# Complementing a Mixed Surface on a DUF4189 Domain

## The chemical problem

The target was a DUF4189 domain-containing protein from Pseudomonadota, and the binder was an antibody Fv, a paired heavy-chain and light-chain variable domain. The chosen site poses two kinds of chemistry at once. Part of it is a greasy strand surface, open to nonpolar side chains. Beside this lie polar loops, whose exposed backbone can be met by hydrogen bonds, and several lysines, which make the placement of charge a concern. Structures and shifts in binding alike were calculated here; none was determined by experiment.

Target sequence: MRESRYGAVAVYFTNGLWDSRKMFASVHGINSVQRARQMALQACNRKSGRTCKIYFDYGNQCASVVMGQSSQGLEGFPGLSTQRGQAALDAMQKCLAANAKGCEFVMQEECSLPIY

Starting heavy and light chains: VH: QVQLQQSDAELVKPGASVKISCKASGYNLIFSQMHWVKQKPEQGLEWIGYIDFFDDKTKYNEKFKGKATLTADKSSSTAYMQLNSLTSEDSAVYFCKMNTNGYWGQGTTLTVSS VL: DIVMTQSQKFMSTSLGNRVSVTCKASQNVRNRVAWFQQKPGQSPKTLIYSASNRASGVPDRFTGSGSGTDFTLTINNVQSEDLAEYFCQQAYSVPLTFGGGTKLEIK

In silico complex, binder last:
């Protein structure tokens, strides 16, 4: 039987006029979405020394995040796909389509694909 | 597509308070600030302040401290500006604006009249 | 507070001409300047950010230049729809401040 796997991404972010502070932490391959969220928050809190929040969670997919500077300011572009390698492409394509500058991975592709 | 939808025009009496809303759609707000700007007829634009959607921290123009209070409801993707102790000097169009350089709301006209 | 000065309150031009709207900051704001267009009865629209970057969907005839204290918005090949008021804004320090605006008329 197919066994679902989950991931989660947590973030600490502040956006000043001059500078922003951003810290990401993620987990993948977890058998419960609730546990994935808890683990991501804990990892982010340890890494940042701050109180993080969940950016998103996902199941049975790969995920990646690109950030870039658009006319809206600093933006995140999450990519998701059931196919390996396609989440990273999806994230980068979204950043480029927004005509953002400095599109850069802040979360390399990670996969939480089901186990058979 | 980012869209900022503001609440309808208000006609109020001096001394009252009003709460103007700005709902964002088509955009993840976790990395965003909502800025507020005042425009009076025949006058320029004045920046009121911002609220950060991540942590609800605010920054205010000193001119508007005590006059304006900025809040946000992340679950509805809505920012609010409350204006207190209204006088005729508060009659203006008020805009929300996403971040420093982003999209502008359509504006909310406030008329303070006795 | 940083004062943003647009010395030209009104400008008049003809279709197809080039016009330059200027903005001077009272202190160095690096490239932290944006330009907005406000057509009559409408909300402002972002044209330029970071002094020279065109916002999405803005025609190529709008260009921004300058750094430090002196900034220019140039409109080439002026079209009838460019009838508007133009504002600069600094986002270098709080409070954010706007220029007084320049109204462009088309003869």

Residues are numbered sequentially along each chain. In the starting model, heavy-chain Phe31 sat among target Val11, Phe13, Phe24, Tyr55 and Met67, with heavy-chain Ile30 beside it on Val11 and Tyr55. Heavy-chain Phe54 covered target Val11, Tyr12, Phe13 and Lys53. The third heavy-chain loop, CDR-H3, met target Gln72, while the light chain lay over target Leu17, Trp18, Ser70 and Ser71. Each round below swapped one or two residues in the running best, the strongest predicted design up to that point.

## The Leu17 and Trp18 loop

The first round combined heavy-chain glutamine 33 to arginine with light-chain leucine 96 to tyrosine. Gln33 had hydrogen-bonded through its side chain to the backbone of target Asn15, and Leu96 had packed against target Leu17. The pair brought a large predicted loss, and the running best was kept. The model no longer placed the binder reliably, so no new contacts can be read from it. The added bulk and charge may have been poorly accommodated, but the two swaps were not separated.

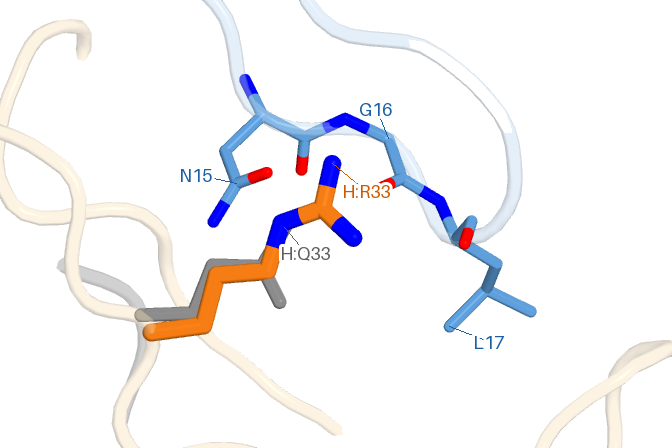
Heavy-chain glutamine 33 (gray) to arginine (orange), laid onto the earlier design's pose, with target Asn15, Gly16 and Leu17 in blue. Dashes in these pictures mark polar contacts in a single prediction; the text goes by what most predictions agree on, which may be fewer bonds.

The second round took light-chain arginine 30 to isoleucine. The arginine had made no lasting contact with the target. Predicted binding was essentially unchanged, and the running best stayed in place. Ile30 did rest against target Trp18, a nonpolar contact that apparently added little at this edge of the interface.

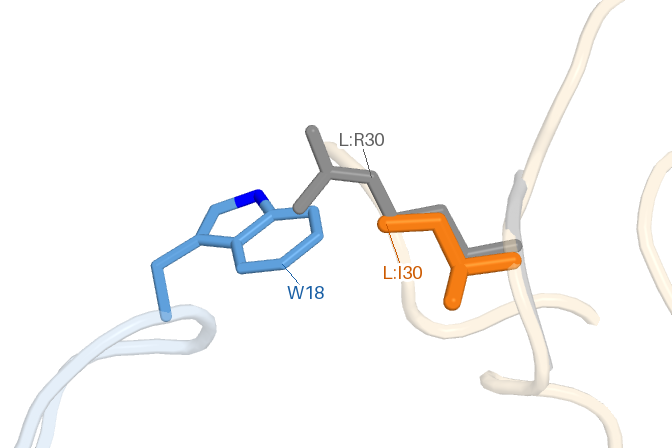
Light-chain arginine 30 to isoleucine, with target Trp18.

Next came light-chain valine 94 to proline, at a position that had packed against target Leu17. The swap was predicted to diminish binding, and it was not carried forward. Pro94 leaned on target Trp18 instead. Heavy-chain Lys59 and light-chain Leu96 also gained contact with Trp18, and heavy-chain Thr100 with Leu17, while heavy-chain Phe31 lost its contact with target Met67. The contacts gained outnumber those lost, so a simple tally does not explain the decline.

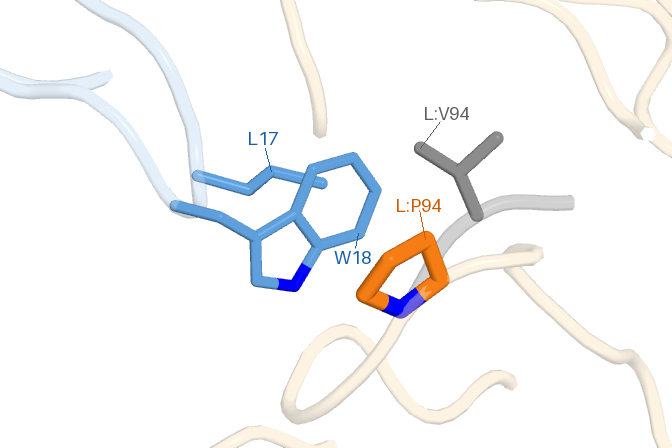
Light-chain valine 94 to proline, with target Leu17 and Trp18.

The fourth round joined light-chain arginine 30 to lysine with light-chain serine 93 to lysine. Arg30 still had no settled partner, and Ser93 only grazed target Leu17. The outcome was level with the running best, which was retained. Lys30 remained without a partner and Lys93 made the same slight contact as the serine, although heavy-chain Tyr27 lost its packing on target Gln72. With so little contact before or after, neither lysine seems to have had much to change.

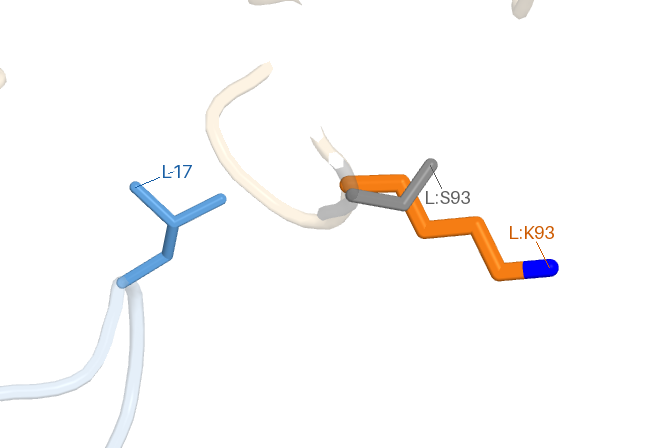
Light-chain serine 93 to lysine, with target Leu17.

## The Gln72 patch and the Trp18 edge

Attention then moved to CDR-H3, with heavy-chain asparagine 99 to phenylalanine and heavy-chain tyrosine 103 to phenylalanine. Asn99 had hydrogen-bonded through its side chain to the backbone of target Gln72 and packed on that residue; Tyr103 had packed there too. Together the swaps produced a large predicted loss, and neither was kept. The binder's placement became unreliable, leaving no dependable contacts to compare. Two more nonpolar side chains may have suited the polar glutamine poorly, but the round cannot say which swap did the harm.

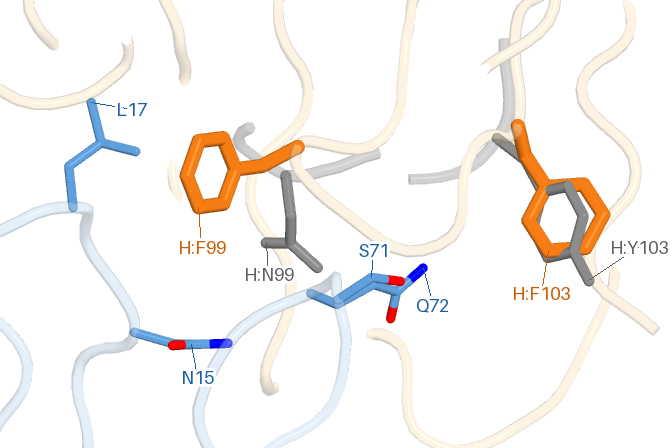
Heavy-chain asparagine 99 to phenylalanine and tyrosine 103 to phenylalanine, with target Asn15, Leu17, Ser71 and Gln72.

The following round returned to the light chain, taking arginine 32 to lysine. Arg32 had made only slight contact with target Leu17 and Trp18. The prediction showed no real change, and the running best stood. Lys32 packed on Trp18, and since the swap preserved the positive charge, a neutral result is unsurprising.

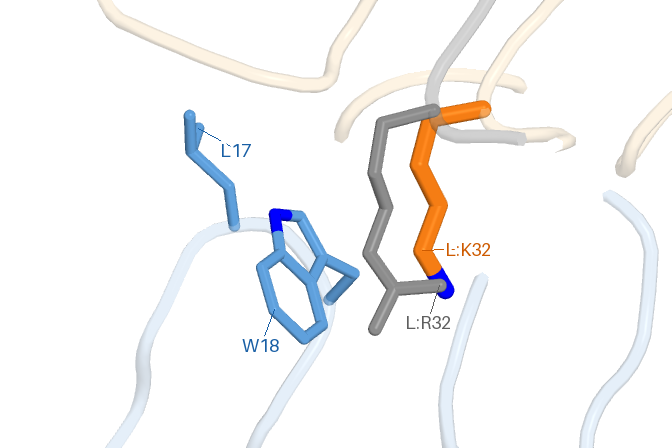
Light-chain arginine 32 to lysine, with target Leu17 and Trp18.

## Heavy-chain position 101 at Ser71

Heavy-chain asparagine 101 to lysine was the seventh round. The asparagine had lightly touched target Ser71. This single swap was predicted to diminish binding severely, so the asparagine remained. Lys101 brushed target Gln69, Ser70, Ser71 and Gly73 without settling on any of them. Meanwhile heavy-chain Tyr27 and Asn99 lost their packing on target Gln72, and heavy-chain Ile30 lost its contact with target Val11. A long, charged side chain was probably a poor fit for this polar spot.

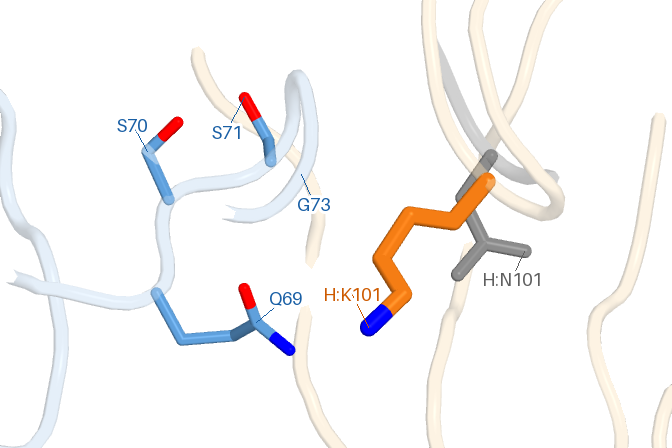
Heavy-chain asparagine 101 to lysine, with target Gln69, Ser70, Ser71 and Gly73.

At the same position, asparagine 101 to glutamine was tried next, again replacing a side chain with only a light touch on target Ser71. Predicted binding held steady, and the running best was unchanged. Gln101 kept that light touch. Elsewhere, light-chain Tyr49 gained a side-chain hydrogen bond to the backbone of target Asn99, and the backbone of light-chain Arg54 bonded to the same target residue, while heavy-chain Tyr27 lost its packing on target Gln72. Glutamine is also long but uncharged, which hints that charge was a large part of lysine's problem.

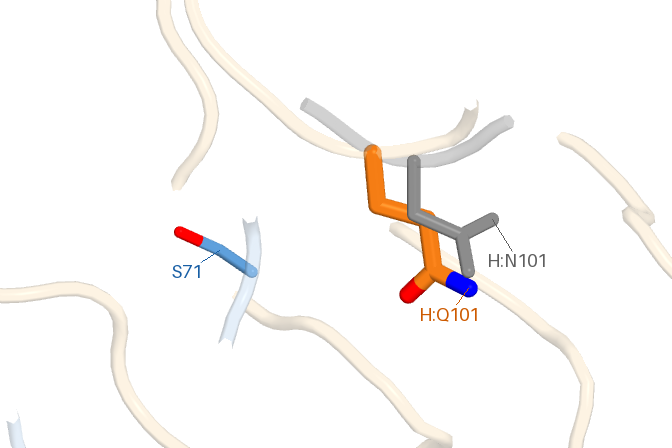
Heavy-chain asparagine 101 to glutamine, with target Ser71.

The ninth round shortened the residue, from asparagine 101 to serine, with the same slight contact at target Ser71 as its point of departure. The result was a clear predicted gain, and Ser101 entered the running best. Its side chain hydrogen-bonded to the backbone of target Ser71, and the backbone of heavy-chain Tyr103 gained a bond to target Gln72, although heavy-chain Tyr27 again lost its packing there. A small polar residue seems to have suited the space beside Ser71.

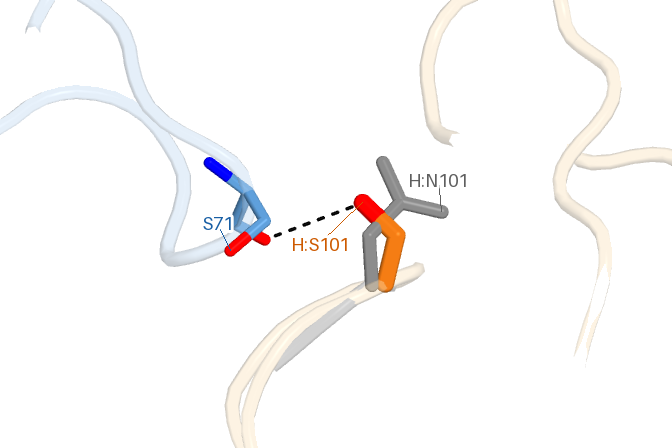
Heavy-chain asparagine 101 to serine, with target Ser71.

## Light-chain position 49 at Ser70 and Ser71

With Ser101 in place, light-chain tyrosine 49 was swapped to arginine. The tyrosine had packed across target Ser70 and Ser71. A large predicted loss followed, and Tyr49 was retained. The modelled interface lost its definition, so the arginine's contacts cannot be trusted. Placing a positive charge near target Lys101 is a likely source of trouble, alongside the loss of the aromatic ring.

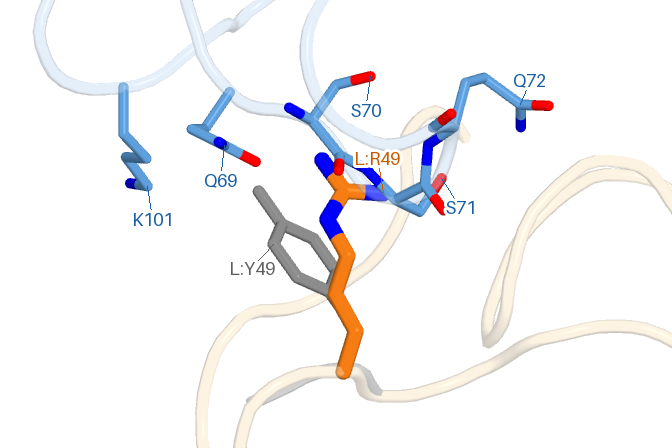
Light-chain tyrosine 49 to arginine, laid onto the earlier design's pose, with target Gln69, Ser70, Ser71, Gln72 and Lys101.

The same tyrosine, still packed on target Ser70 and Ser71, was then swapped to serine. This too was predicted to diminish binding, though less severely than arginine, and the running best was kept. Ser49 made only a slight contact with target Ser71, and a backbone-to-backbone hydrogen bond between heavy-chain Gly102 and Ser71 disappeared. Serine was probably too small to cover the surface that tyrosine had occupied.

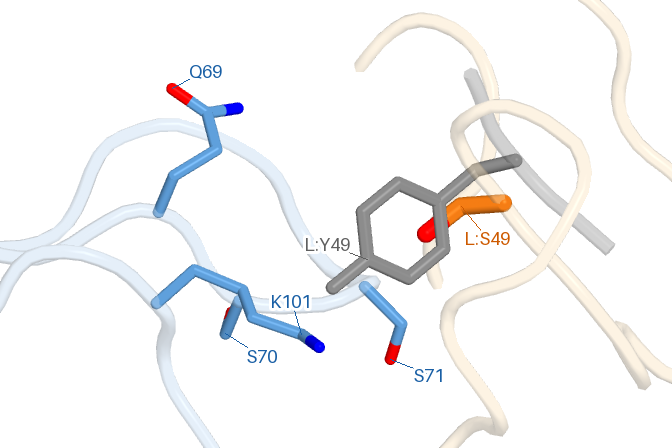
Light-chain tyrosine 49 to serine, with target Gln69, Ser70, Ser71 and Lys101.

## The heavy-chain loops over the strands and Gln72

Heavy-chain phenylalanine 54 to isoleucine came next, in the second heavy-chain loop, CDR-H2. Phe54 had packed on target Val11, Tyr12, Phe13 and Lys53, and its backbone had hydrogen-bonded to Lys53. The predicted loss was large, and the phenylalanine stayed. The model offered no trustworthy placement for Ile54. Isoleucine is nonpolar as well, so greasiness alone appears insufficient; the broader aromatic ring was probably important.

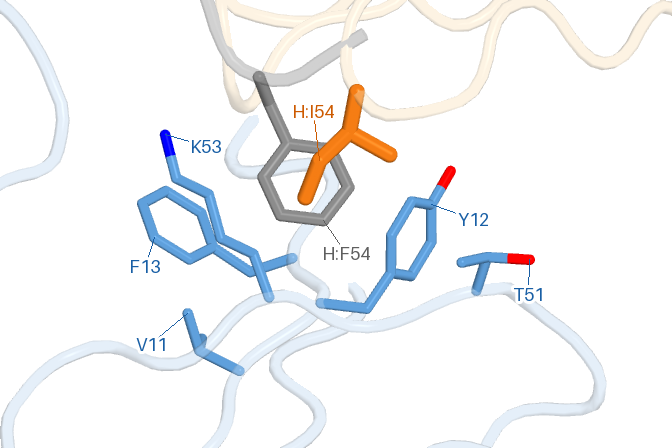
Heavy-chain phenylalanine 54 to isoleucine, with target Val11, Tyr12, Phe13, Thr51 and Lys53.

The next round swapped heavy-chain tyrosine 103 to threonine. In the running best, Tyr103 packed on target Gln72 and bonded to it through its backbone. The swap was predicted to boost binding plainly, and Thr103 was carried forward. The backbone hydrogen bond persisted, the threonine side chain added its own bond to Gln72, and heavy-chain Val2 moved into contact with the same residue. A compact polar side chain may match this glutamine better than a large ring.

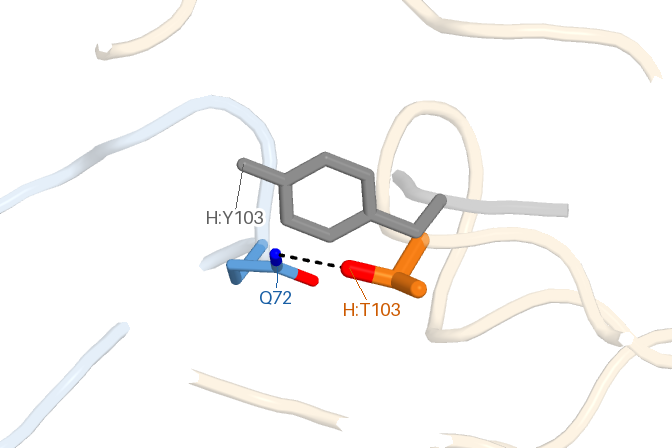
Heavy-chain tyrosine 103 to threonine, with target Gln72.

## Both chains across the serine loop

Now carrying Ser101 and Thr103, the running best received light-chain tyrosine 49 to tryptophan together with light-chain serine 50 to leucine. Tyr49 had packed on target Ser70 and Ser71; Ser50 had no lasting contact. The pair left predicted binding about where it was, and neither swap was adopted. Trp49 spread over target Gln69, Ser70, Ser71 and Lys101, while Leu50 still found no partner. Tryptophan preserved the aromatic character of position 49, but its wider contact brought no evident benefit in this pairing.

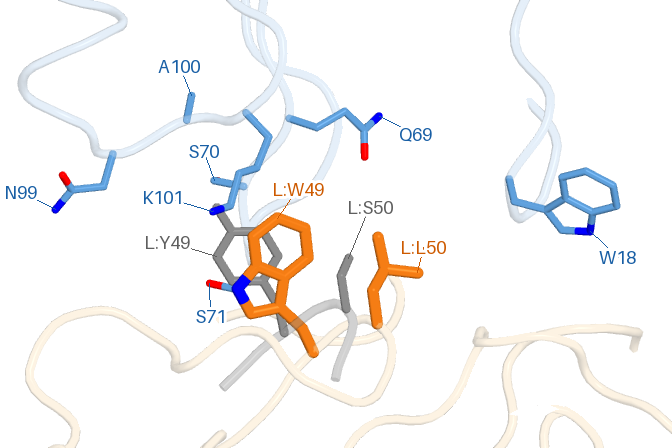
Light-chain tyrosine 49 to tryptophan and serine 50 to leucine, with target Trp18, Gln69, Ser70, Ser71, Asn99, Ala100 and Lys101.

Heavy-chain serine 101 was then swapped to phenylalanine. In the updated running best, Ser101 only skimmed target Ser71; its earlier side-chain bond was no longer evident. Predicted binding fell, and the serine was kept. Phe101 likewise made only a slight contact with Ser71. A large nonpolar side chain probably gained too little from this polar neighbor.

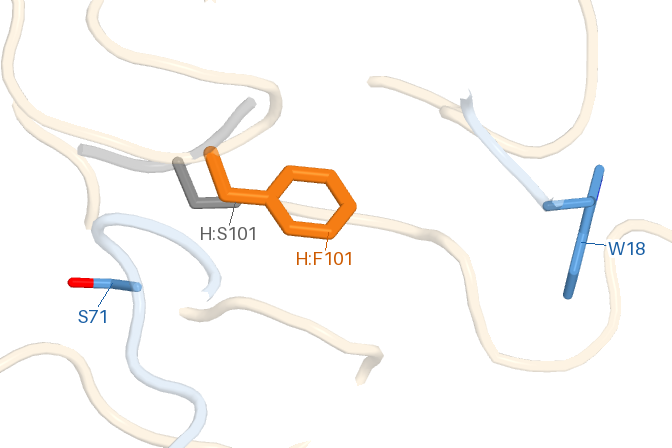
Heavy-chain serine 101 to phenylalanine, with target Trp18 and Ser71.

## CDR-H2, CDR-H3 and the light-chain edge

The following round paired heavy-chain aspartate 52 to asparagine with heavy-chain asparagine 99 to glycine. Asp52 had barely met target Asn15, whereas Asn99 had both packed on target Gln72 and hydrogen-bonded to its backbone. The combination gave a clear predicted gain, and both swaps joined the running best. Asn52 formed a side-chain hydrogen bond to the backbone of Asn15. Gly99 kept only a faint contact with Gln72, but heavy-chain Met98 now packed there. Removing the aspartate's charge while keeping a polar group may have helped, yet the gain belongs to the pair.

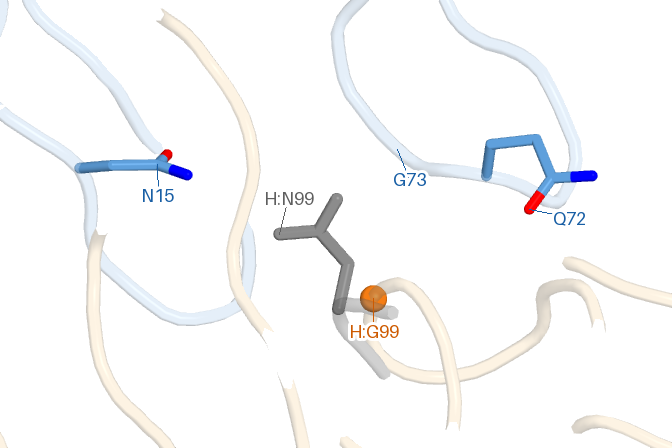
Heavy-chain asparagine 99 to glycine, with target Asn15, Gln72 and Gly73.

Against this updated design, heavy-chain phenylalanine 54 to glutamate was combined with heavy-chain threonine 103 to glutamine. Phe54 still covered target Val11, Tyr12, Phe13 and Lys53, with a backbone bond to Lys53; Thr103 bonded to target Gln72 through both backbone and side chain. The outcome was a large predicted loss, and the running best held. Glu54 retained contact only with Lys53, and Gln103 just grazed Gln72. Heavy-chain Phe31 also lost target Val11, and heavy-chain Tyr50 lost target Leu17. Opposite charge near Lys53 apparently did not make up for the lost nonpolar cover, though the share due to Gln103 is unknown.

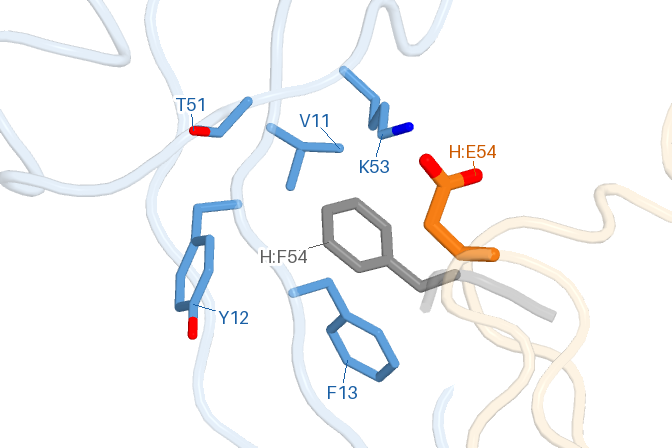
Heavy-chain phenylalanine 54 to glutamate, with target Val11, Tyr12, Phe13, Thr51 and Lys53.

Another round joined heavy-chain serine 101 to tyrosine with light-chain serine 56 to lysine. Ser101 had lightly touched target Ser71, and Ser56 had done the same at target Ala97 and Ala98. The pair was predicted to diminish binding, and both serines stayed. Tyr101 packed on Ser71 and formed a backbone-to-backbone hydrogen bond with it, while Lys56 added a slight contact with target Asn99. These added contacts do not explain the loss, and the swaps were not tested apart.

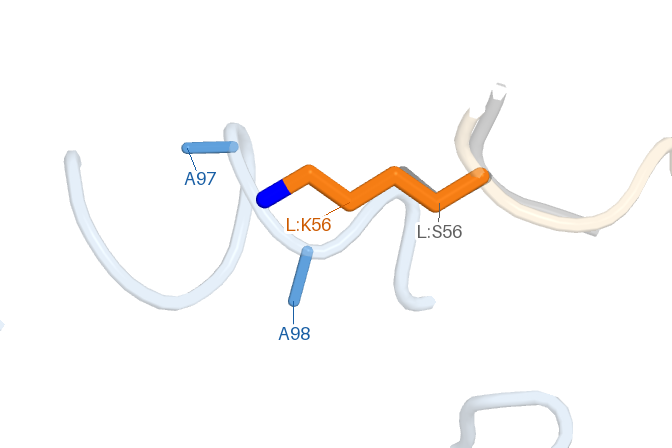
Light-chain serine 56 to lysine, with target Ala97 and Ala98.

## The resulting interface

The overall best was the design that had gained Asn52 and Gly99 on top of Ser101 and Thr103. All four changes lie in the heavy chain, and together they gave a large predicted gain over the starting design.

Final heavy and light chains: VH: QVQLQQSDAELVKPGASVKISCKASGYNLIFSQMHWVKQKPEQGLEWIGYINFFDDKTKYNEKFKGKATLTADKSSSTAYMQLNSLTSEDSAVYFCKMGTSGTWGQGTTLTVSS VL: DIVMTQSQKFMSTSLGNRVSVTCKASQNVRNRVAWFQQKPGQSPKTLIYSASNRASGVPDRFTGSGSGTDFTLTINNVQSEDLAEYFCQQAYSVPLTFGGGTKLEIK

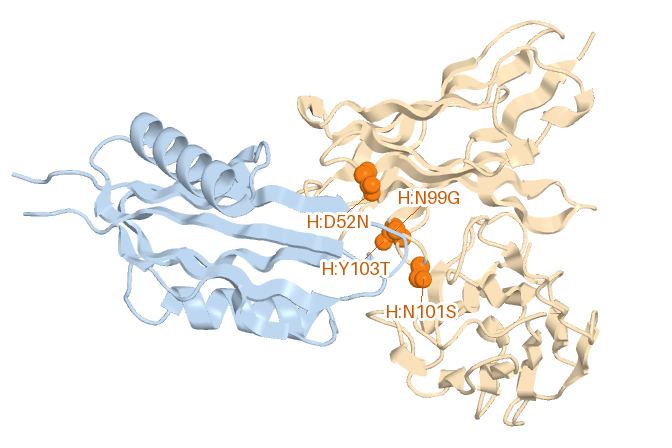
The whole final complex, with the target in pale blue, the binder in pale orange, and the side chains that differ from the start as orange spheres.

## What this target wants from a binder

The predictions favor a broad aromatic side chain at heavy-chain position 54, over target Val11, Tyr12, Phe13 and Lys53. Isoleucine alone was predicted to be far worse there, as was glutamate in a pair. Heavy-chain Phe31 and Ile30 supply further nonpolar contact with the strands, but they were never varied.

Around target Ser71 and Gln72, the predictions favor compact residues in CDR-H3. Serine was the best choice tried at position 101: glutamine merely matched asparagine, lysine was far worse, and phenylalanine was worse, as was tyrosine in its pairing. Threonine improved on tyrosine at 103, while phenylalanine and glutamine there appeared only in losing pairs. Glycine at 99 and asparagine at 52 improved the design together, so their separate merits remain open.

Light-chain position 49 favors an aromatic residue over target Ser70 and Ser71. Tyrosine was sufficient, tryptophan was tolerated alongside a second swap, serine was too little, and arginine was strongly disfavored. Light-chain Val94 is better kept than replaced by proline. Light-chain positions 30 and 32 look permissive and offer little leverage. Above all, the predictions advise against spending the aromatic anchor at heavy-chain 54 to chase a charge pair with Lys53, and against assuming that more contacts mean stronger predicted binding.